# Editing a minibinder against a bacterial DUF2716 protein

The target was a bacterial DUF2716 domain-containing protein: MGIELCRESSAADWLKKQGLSWWRLAVRGPVGYPKYARVRFIPDPDFPGQKANDVEFDQKELSEKEQVGVALDVLSRYTTTPNECYFCMWTGWDTAIPVAPNFVFSNRDYWLFRGTLTDYADWNDSDPVRWPYGYSPDPAFIWPADRAWCVTNDVDPHFATIGADIEAIDQIVADPRIDAVLDDPEQEPPYWG

The starting design was a 63-residue minibinder: SEIQKRLAEILYEKGIREITESELIEYMRADPDFARFAQPYFRAFIREVRREMRKLGIKLTSD

Predicted complex (target, then binder):
């Protein structure tokens, strides 16, 4: 795996400077992008608090990691720094990473990693020393050094949120391999119970 | 990931074709390989288990 743990967390300082609550940042990502999309891993609920297991829907064969990977393929063309990307991993998965978390925001601690965007494809399964339990959670935040976009994928909501240029978002929403919709930052997204 | 796939395969091999979320969590708690993931805030983990279960025809239902 070419993704390496950062020695310090200064590359993530811009997220702390957003002035957002942890929930807003962790679920919707940083503000300041022209357009936003939500990649829905399952459909939105019909009403707040609906239970997903009460509803029959076609679930994509692609894993959540693979669905984010589709979006990242599009996003790779919208950065000047695809070889310098950052990945935040939430500490709550009880992994065997032997060092203290190096990025802390409110109620969540993270490890900050740096690598190339193409290293994402190998994230979960390519380093059994780092991930000895056969599972590494997907990154909670992904961004290139030029900050041209940000993917936000917390463990709780049924979607990932992407902020990016208008053209990138339009391509992601149109991609038939994933269920992506426009995200209006002035509206609360619907949540399953 | 491979651990969610393994869990779904174990359920299938035991003949389980329908299980509630509470039963699944209790099953996970009883097995040292899965017990660390049997937390209510691990929704992403459970969604991926459901995806793997569905590939094998196993239905996950609400309590």
């Amino acid at each position: 795996m070419g993704i390496e743990l950062c020695r310090e967390s200064s590359a993530a300082d811009w997220l702390k400077k957003q002035g957002l609550s942890w929930w807003r940042l962790a679920v919707r990502g940083p503000v300041g992008y022209p357009k936003y999309a939500r990649v829905r891993f399952i459909p939105d609920p019909d009403f707040p608090g609906q239970k997903a297991n009460d509803v029959e829907f076609d679930q994509k064969e692609l894993s959540e990691k693979e669905q984010v990977g589709v979006a990242l393929d599009v996003l790779s063309r919208y950065t000047t720094t695809p070889n310098e990307c950052y990945f935040c991993m939430w500490t709550g998965w009880d992994t065997a990473i032997p060092v203290a978390p190096n990025f802390v925001f409110s109620n969540r601690d993270y490890w900050l990693f740096r690598g190339t965007l193409t290293d994402y494809a190998d994230w979960n399964d390519s380093d059994p020393v780092r991930w000895p339990y056969g599972y590494s959670p997907d990154p909670a935040f992904i961004w290139p050094a030029d900050r041209a976009w940000c993917v936000t994928n917390d463990v709780d909501p049924h979607f990932a949120t992407i902020g990016a240029d208008i053209e990138a978002i339009d391509q992601i929403v149109a991609d038939p391999r994933i269920d992506a919709v426009l995200d209006d930052p002035e509206q609360e997204p619907p949540y399953w119970g | 990931s491979e651990i969610q796939k393994r869990l779904a395969e174990i359920l299938y091999e035991k003949g389980i074709r329908e299980i509630t979320e509470s039963e699944l969590i209790e099953y996970m708690r009883a097995d040292p390989d899965f017990a660390r993931f049997a937390q209510p805030y691990f929704r992403a983990f459970i969604r991926e288990v459901r995806r793997e279960m569905r590939k094998l025809g196993i239905k996950l239902t609400s309590d």

The target site combined an aromatic patch (W90, W93, Y133, Y135) with acidic stretches around N53–E64 and D154–H158. The binder faced the aromatics with helix 1, the loop before helix 3 and F45, while the arginines of helix 3 reached target carboxylates and backbone.

All structures were computed, and effects on binding were estimated from them rather than measured. Each mutant was compared with the baseline, the best design up to that point.

## F42V/R47F

The F42V/R47F mutant showed reduced predicted binding and was dropped. Binder F42 had rested against target W90, G92 and W93. Binder R47, in helix 3, had touched target I42 and H158, formed a salt bridge with E64 and hydrogen-bonded to the P157 backbone. The mutant could not be placed reliably, and neither edit could be blamed alone.

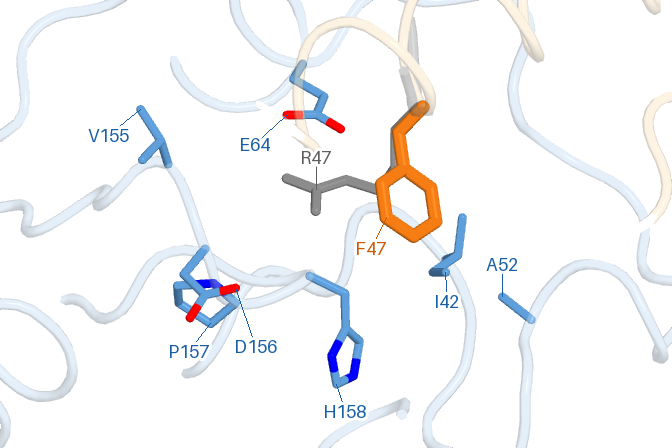
R47F is overlaid on the baseline pose, with the old side chain gray, the new one orange and target residues, including I42, E64 and H158, blue. Throughout, dashed lines are the polar contacts of just the one model drawn; the description keeps to bonds found in a majority of the models.

## I3L/E48R

Placed in the baseline, I3L/E48R shifted predicted binding unfavorably and was discarded. Binder I3 had contacted target Y135, while binder E48 lay against target S63 and E64 and hydrogen-bonded to the E64 backbone. Arginine might have relieved repulsion between the glutamates, but no dependable complex emerged.

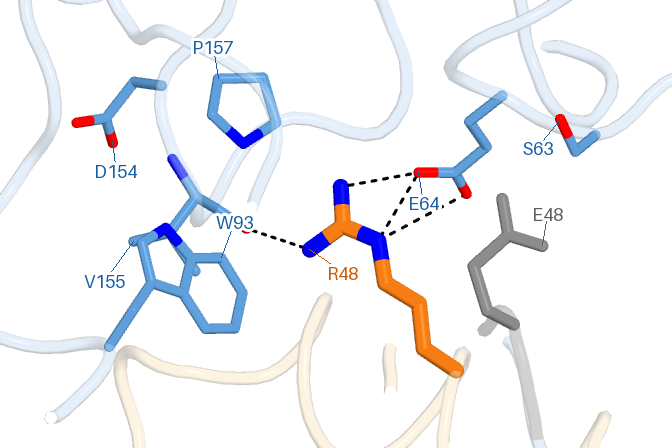
E48R is shown with target S63, E64 and W93.

## R43Y/S62L

With R43Y/S62L, computed binding came out weaker, so the baseline stood. Binder R43 had paired with target D156 and bonded to the W192 and G193 backbones, and binder S62 had hydrogen-bonded to target D54. Tyrosine lacks the charge and leucine the hydroxyl, but the mutant's uncertain placement left the cause open.

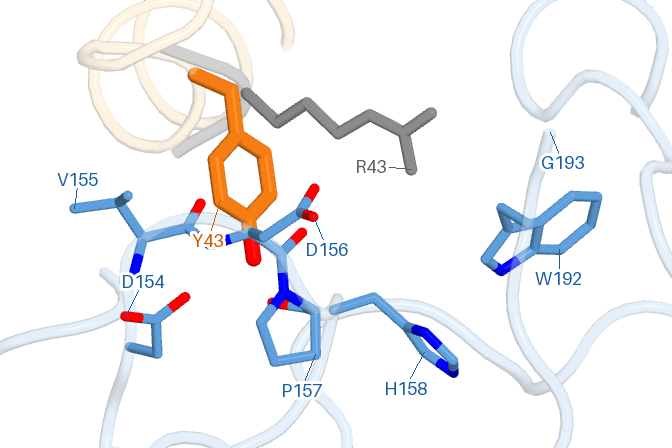
R43Y is overlaid on the baseline pose near target D156, W192 and G193.

## R50Y

The modelled grip of the R50Y mutant loosened, and the edit was set aside. Binder R50, in helix 3, had hydrogen-bonded to the target V55 backbone and leaned on F57. No trustworthy pose was found with tyrosine, suggesting that a ring could not replace the flexible, hydrogen-donating arginine.

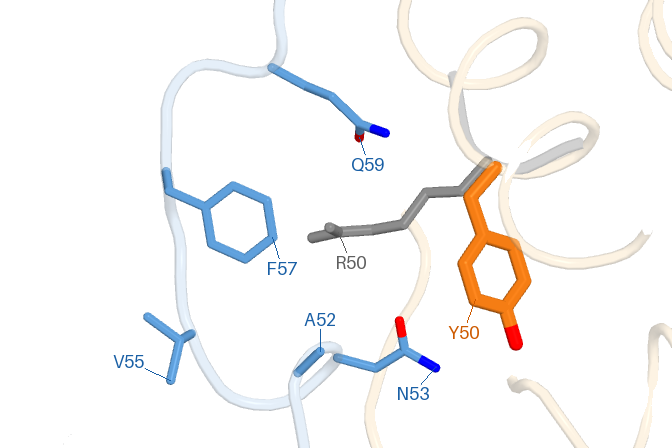
R50Y is overlaid on the baseline pose beside target V55 and F57.

## I3L

With I3L, predicted binding held roughly steady, and the baseline was retained. In helix 1, isoleucine had sat against target Y135, whereas leucine only grazed Y133–Y135. Binder F45 also lost contact with target W93. This tolerance pointed to E48R as the likelier problem in the earlier pair.

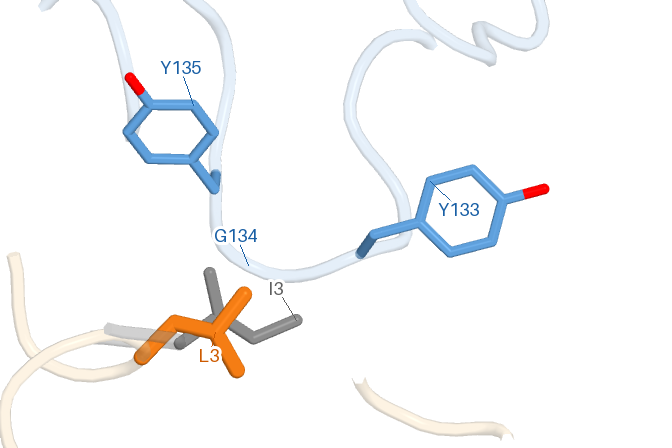
I3L is shown with target Y133, G134 and Y135.

## K55R

The K55R mutant showed essentially unchanged predicted binding and was not adopted. Late in helix 3, both side chains were positive and only brushed target E61, so the interface probably saw little difference.

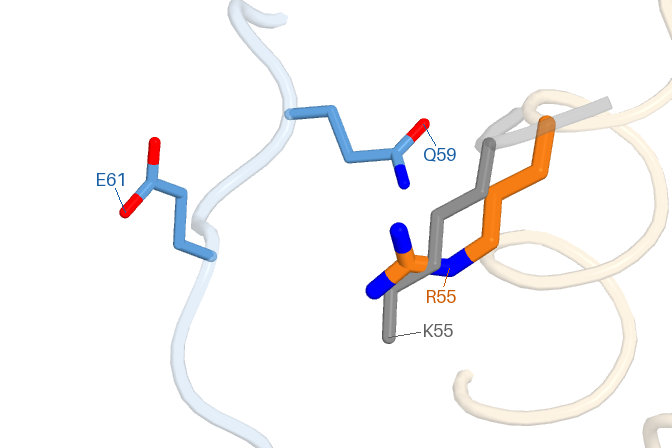
K55R appears beside target Q59 and E61.

## S1M

Introduced into the baseline, S1M shifted predicted binding favorably and was carried forward. The binder's first residue traded contact with target Y135 for contact with S63. Methionine's longer reach may have helped, although chain ends are often mobile.

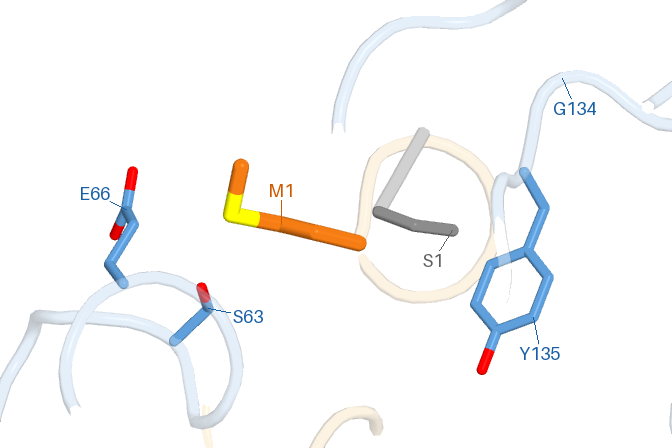
S1M is shown with target S63, E66 and Y135.

## R47K

With R47K, computed binding came out far weaker, and arginine stayed. The mutant had no reliable pose despite keeping its charge. Arginine's broad, flat guanidinium group probably let it engage target E64 and the P157 backbone together while lying against I42 and H158, which lysine's single amine would struggle to match.

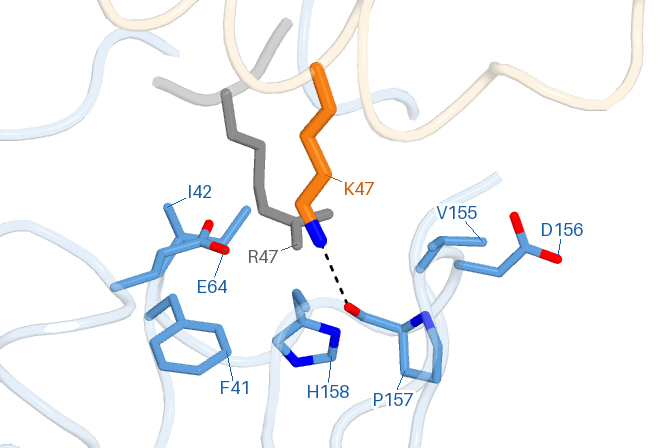
R47K is shown among target I42, E64, P157 and H158.

## F45V/T61A

The predicted grip of the F45V/T61A mutant loosened, and neither edit was kept. Binder F45 had met target Y135, while binder T61, in strand 2, scarcely reached target N53. Losing the aromatic contact seemed the likelier cause, but the edits were not separated and the new pose was uncertain.

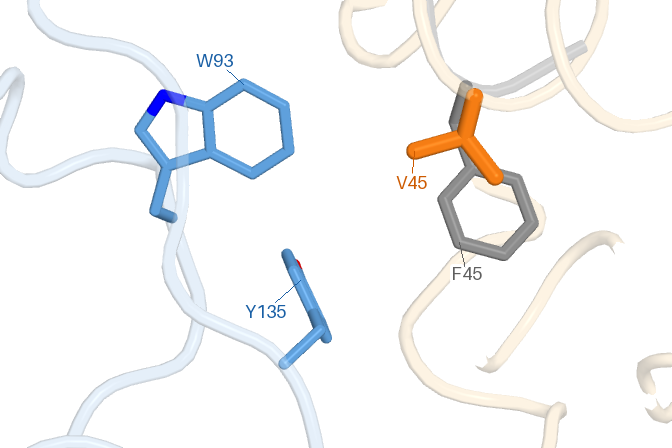
F45V appears with target W93 and Y135.

## R54G

With R54G, predicted binding improved, giving a new baseline. In helix 3, arginine had formed a salt bridge with target E56, bonded to the F57 backbone and touched Q59. Glycine only skimmed Q59.

Neighboring contacts also changed. Binder K55 gained a salt bridge to target E61, and binder R51 settled against target K60 and exchanged a backbone hydrogen bond at L62 for one at E61. Farther away, binder R36 lost packing against target D94. Removing a bulky side chain may have let its neighbors fit better.

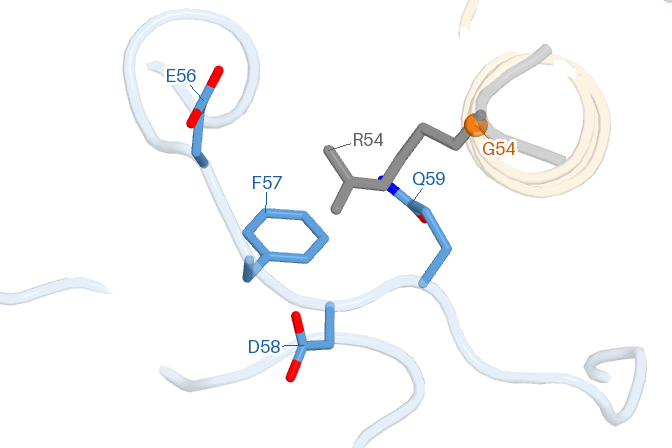
R54G is shown with target E56, F57 and Q59.

## R50E/K55N

The R50E/K55N mutant showed greatly reduced predicted binding and was rejected. In this baseline, binder R50 hydrogen-bonded to target N53 and the A52 and V55 backbones, while binder K55 paired with target E61. Glutamate cannot donate such bonds, and asparagine cannot form a salt bridge. Either loss could explain why no convincing complex appeared.

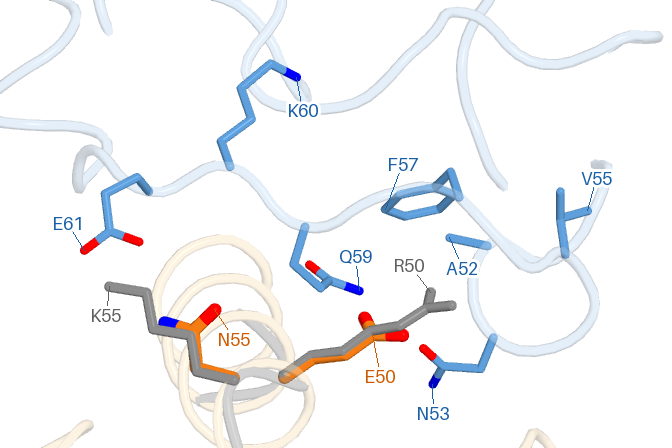
R50E/K55N is overlaid on the baseline pose near target A52, N53, V55 and E61.

## T61Q

Added to the baseline, T61Q left predicted binding about where it was and was not retained. Both residues made only glancing contact with target N53, consistent with a peripheral position.

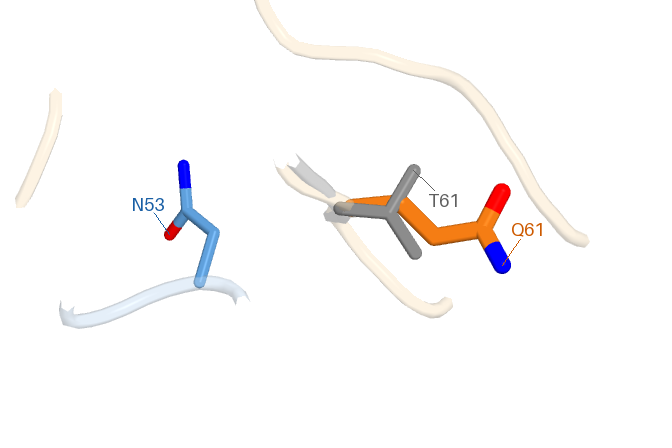
T61Q appears beside target N53.

## R50W/R51H

With R50W/R51H, modelled binding came out much weaker, so both arginines remained. Binder R50 had held the target backbone at A52 and V55, and binder R51 had done so at K60 and E61. The mutant's placement was unreliable. Rigid rings probably could not reproduce those bonds, though each edit's share was unknown.

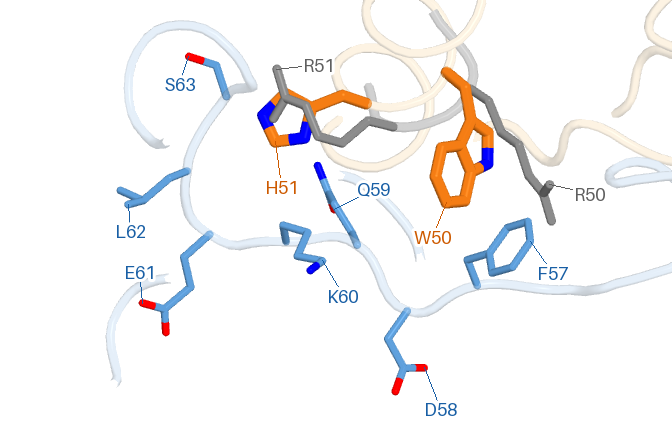
R50W/R51H is shown along target F57–S63.

## R43L

The computed grip of the R43L mutant loosened, leaving the baseline unchanged. Early in helix 3, arginine had hydrogen-bonded to the backbone of target W192 and G193. Leucine instead lay against target D156, and a nonpolar group beside a carboxylate was probably poor compensation.

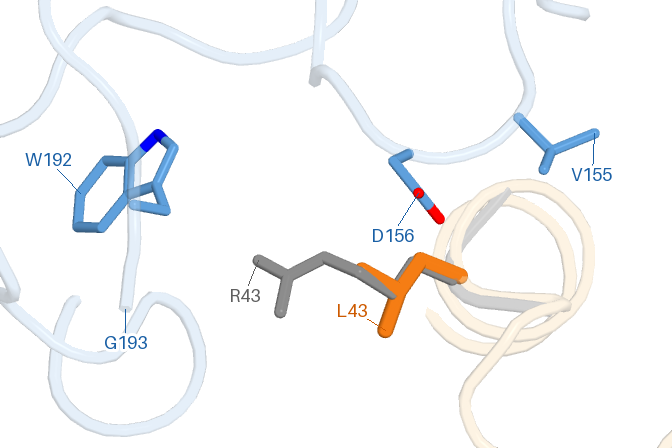
R43L appears with target D156, W192 and G193.

## R36H/A44K

With R36H/A44K, predicted binding improved greatly, and both edits entered the baseline. In the binder loop, H36 kept arginine's contact with target Y133, adding contact with D94 and a hydrogen bond to the W93 backbone. Binder F37 also gained contact with target W93.

In helix 3, K44 preserved alanine's packing against target W93 and V155 and its backbone hydrogen bond with V155. It added salt bridges to target E64 and D138 and a hydrogen bond to N153. Lysine apparently filled an acidic pocket beyond alanine's reach, but neither edit was tested alone, so the credit belonged to the pair.

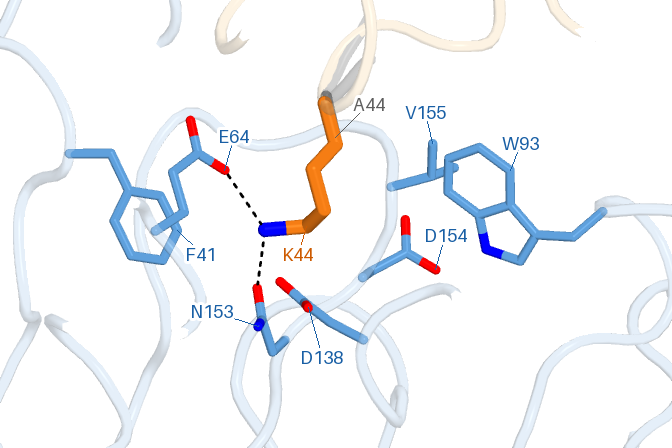
A44K is shown among target E64, W93, D138, N153 and V155.

## R51K

The R51K mutant showed sharply reduced predicted binding and was discarded. Arginine had bonded to the target K60 and E61 backbones while lying along K60, L62 and S63. Lysine bonded to the K60 and L62 backbones and rested on Q59 instead.

Elsewhere, binder F37 and F45 lost target W93, and binder R47 lost target H158. Binder R43 gained a salt bridge to target D156, while binder E48 bonded to target Y135 but approached the like-charged D138. These scattered changes suggested that R51 helped seat the whole helix.

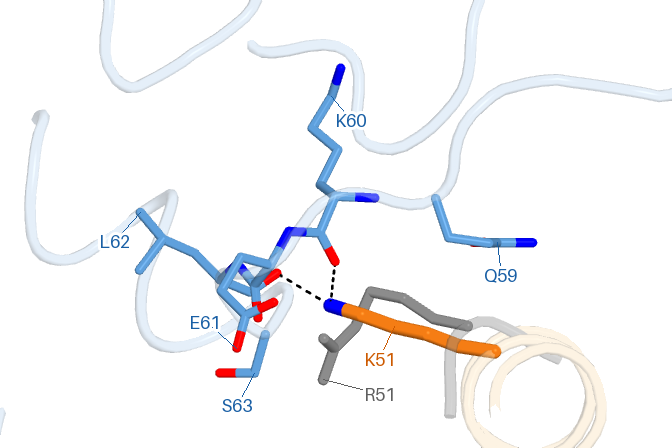
R51K is shown along target Q59–S63.

## R50G

Placed in the baseline, R50G shifted predicted binding very unfavorably and was dropped. Glycine removed the side chain that had engaged target A52, N53, V55 and F57, and no credible pose remained. Since tyrosine had also fared worse here, the loss of arginine's interactions seemed a better explanation than size alone.

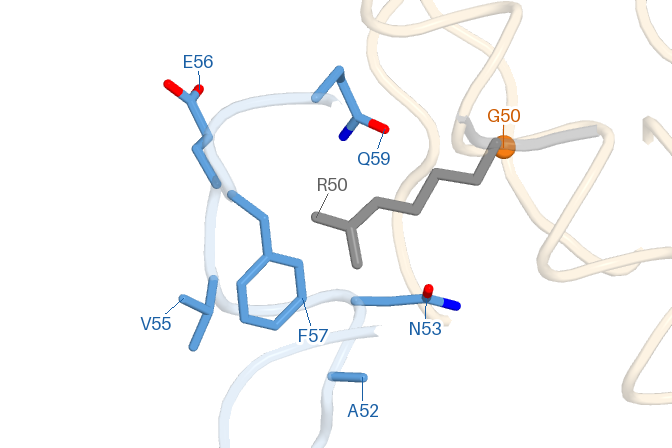
R50G appears with target A52, N53, V55 and F57.

## The final design

The best design carried S1M/R36H/A44K/R54G and was predicted to bind far better than the start: MEIQKRLAEILYEKGIREITESELIEYMRADPDFAHFAQPYFRKFIREVRREMGKLGIKLTSD

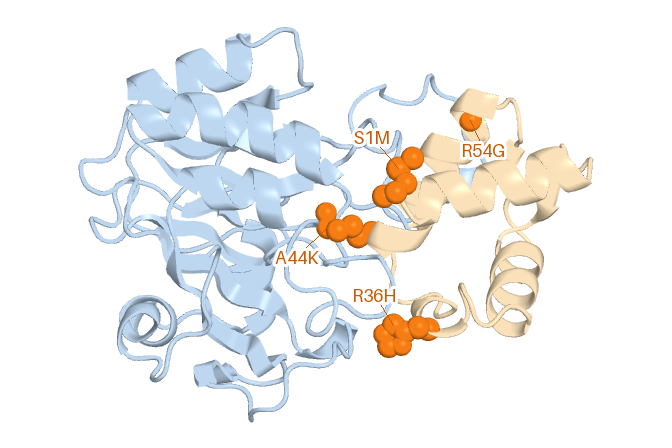
The final complex shows the target in pale blue and the binder in pale orange, with side chains that differ from the start as orange spheres.

## What this target wanted

The predictions favored a helix 3 that offered positive, hydrogen-donating side chains to the target's carboxylates and exposed backbone. Arginine was preferred at binder positions 43, 47, 50 and 51, and even lysine was a costly substitute at 47 and 51. Binder K44, reaching target E64 and D138, was favored together with binder H36. The aromatic patch was covered by binder F37, F42 and F45, although their individual contributions were not isolated.

At the binder's edges, the predictions preferred methionine at 1 and glycine at 54, though M1's contact did not persist in the final model. They tolerated leucine at 3, arginine at 55 and glutamine at 61. They argued against replacing the four key arginines and, more tentatively because the edits came in pairs, against shrinking F42 or F45 or reversing the charge of E48.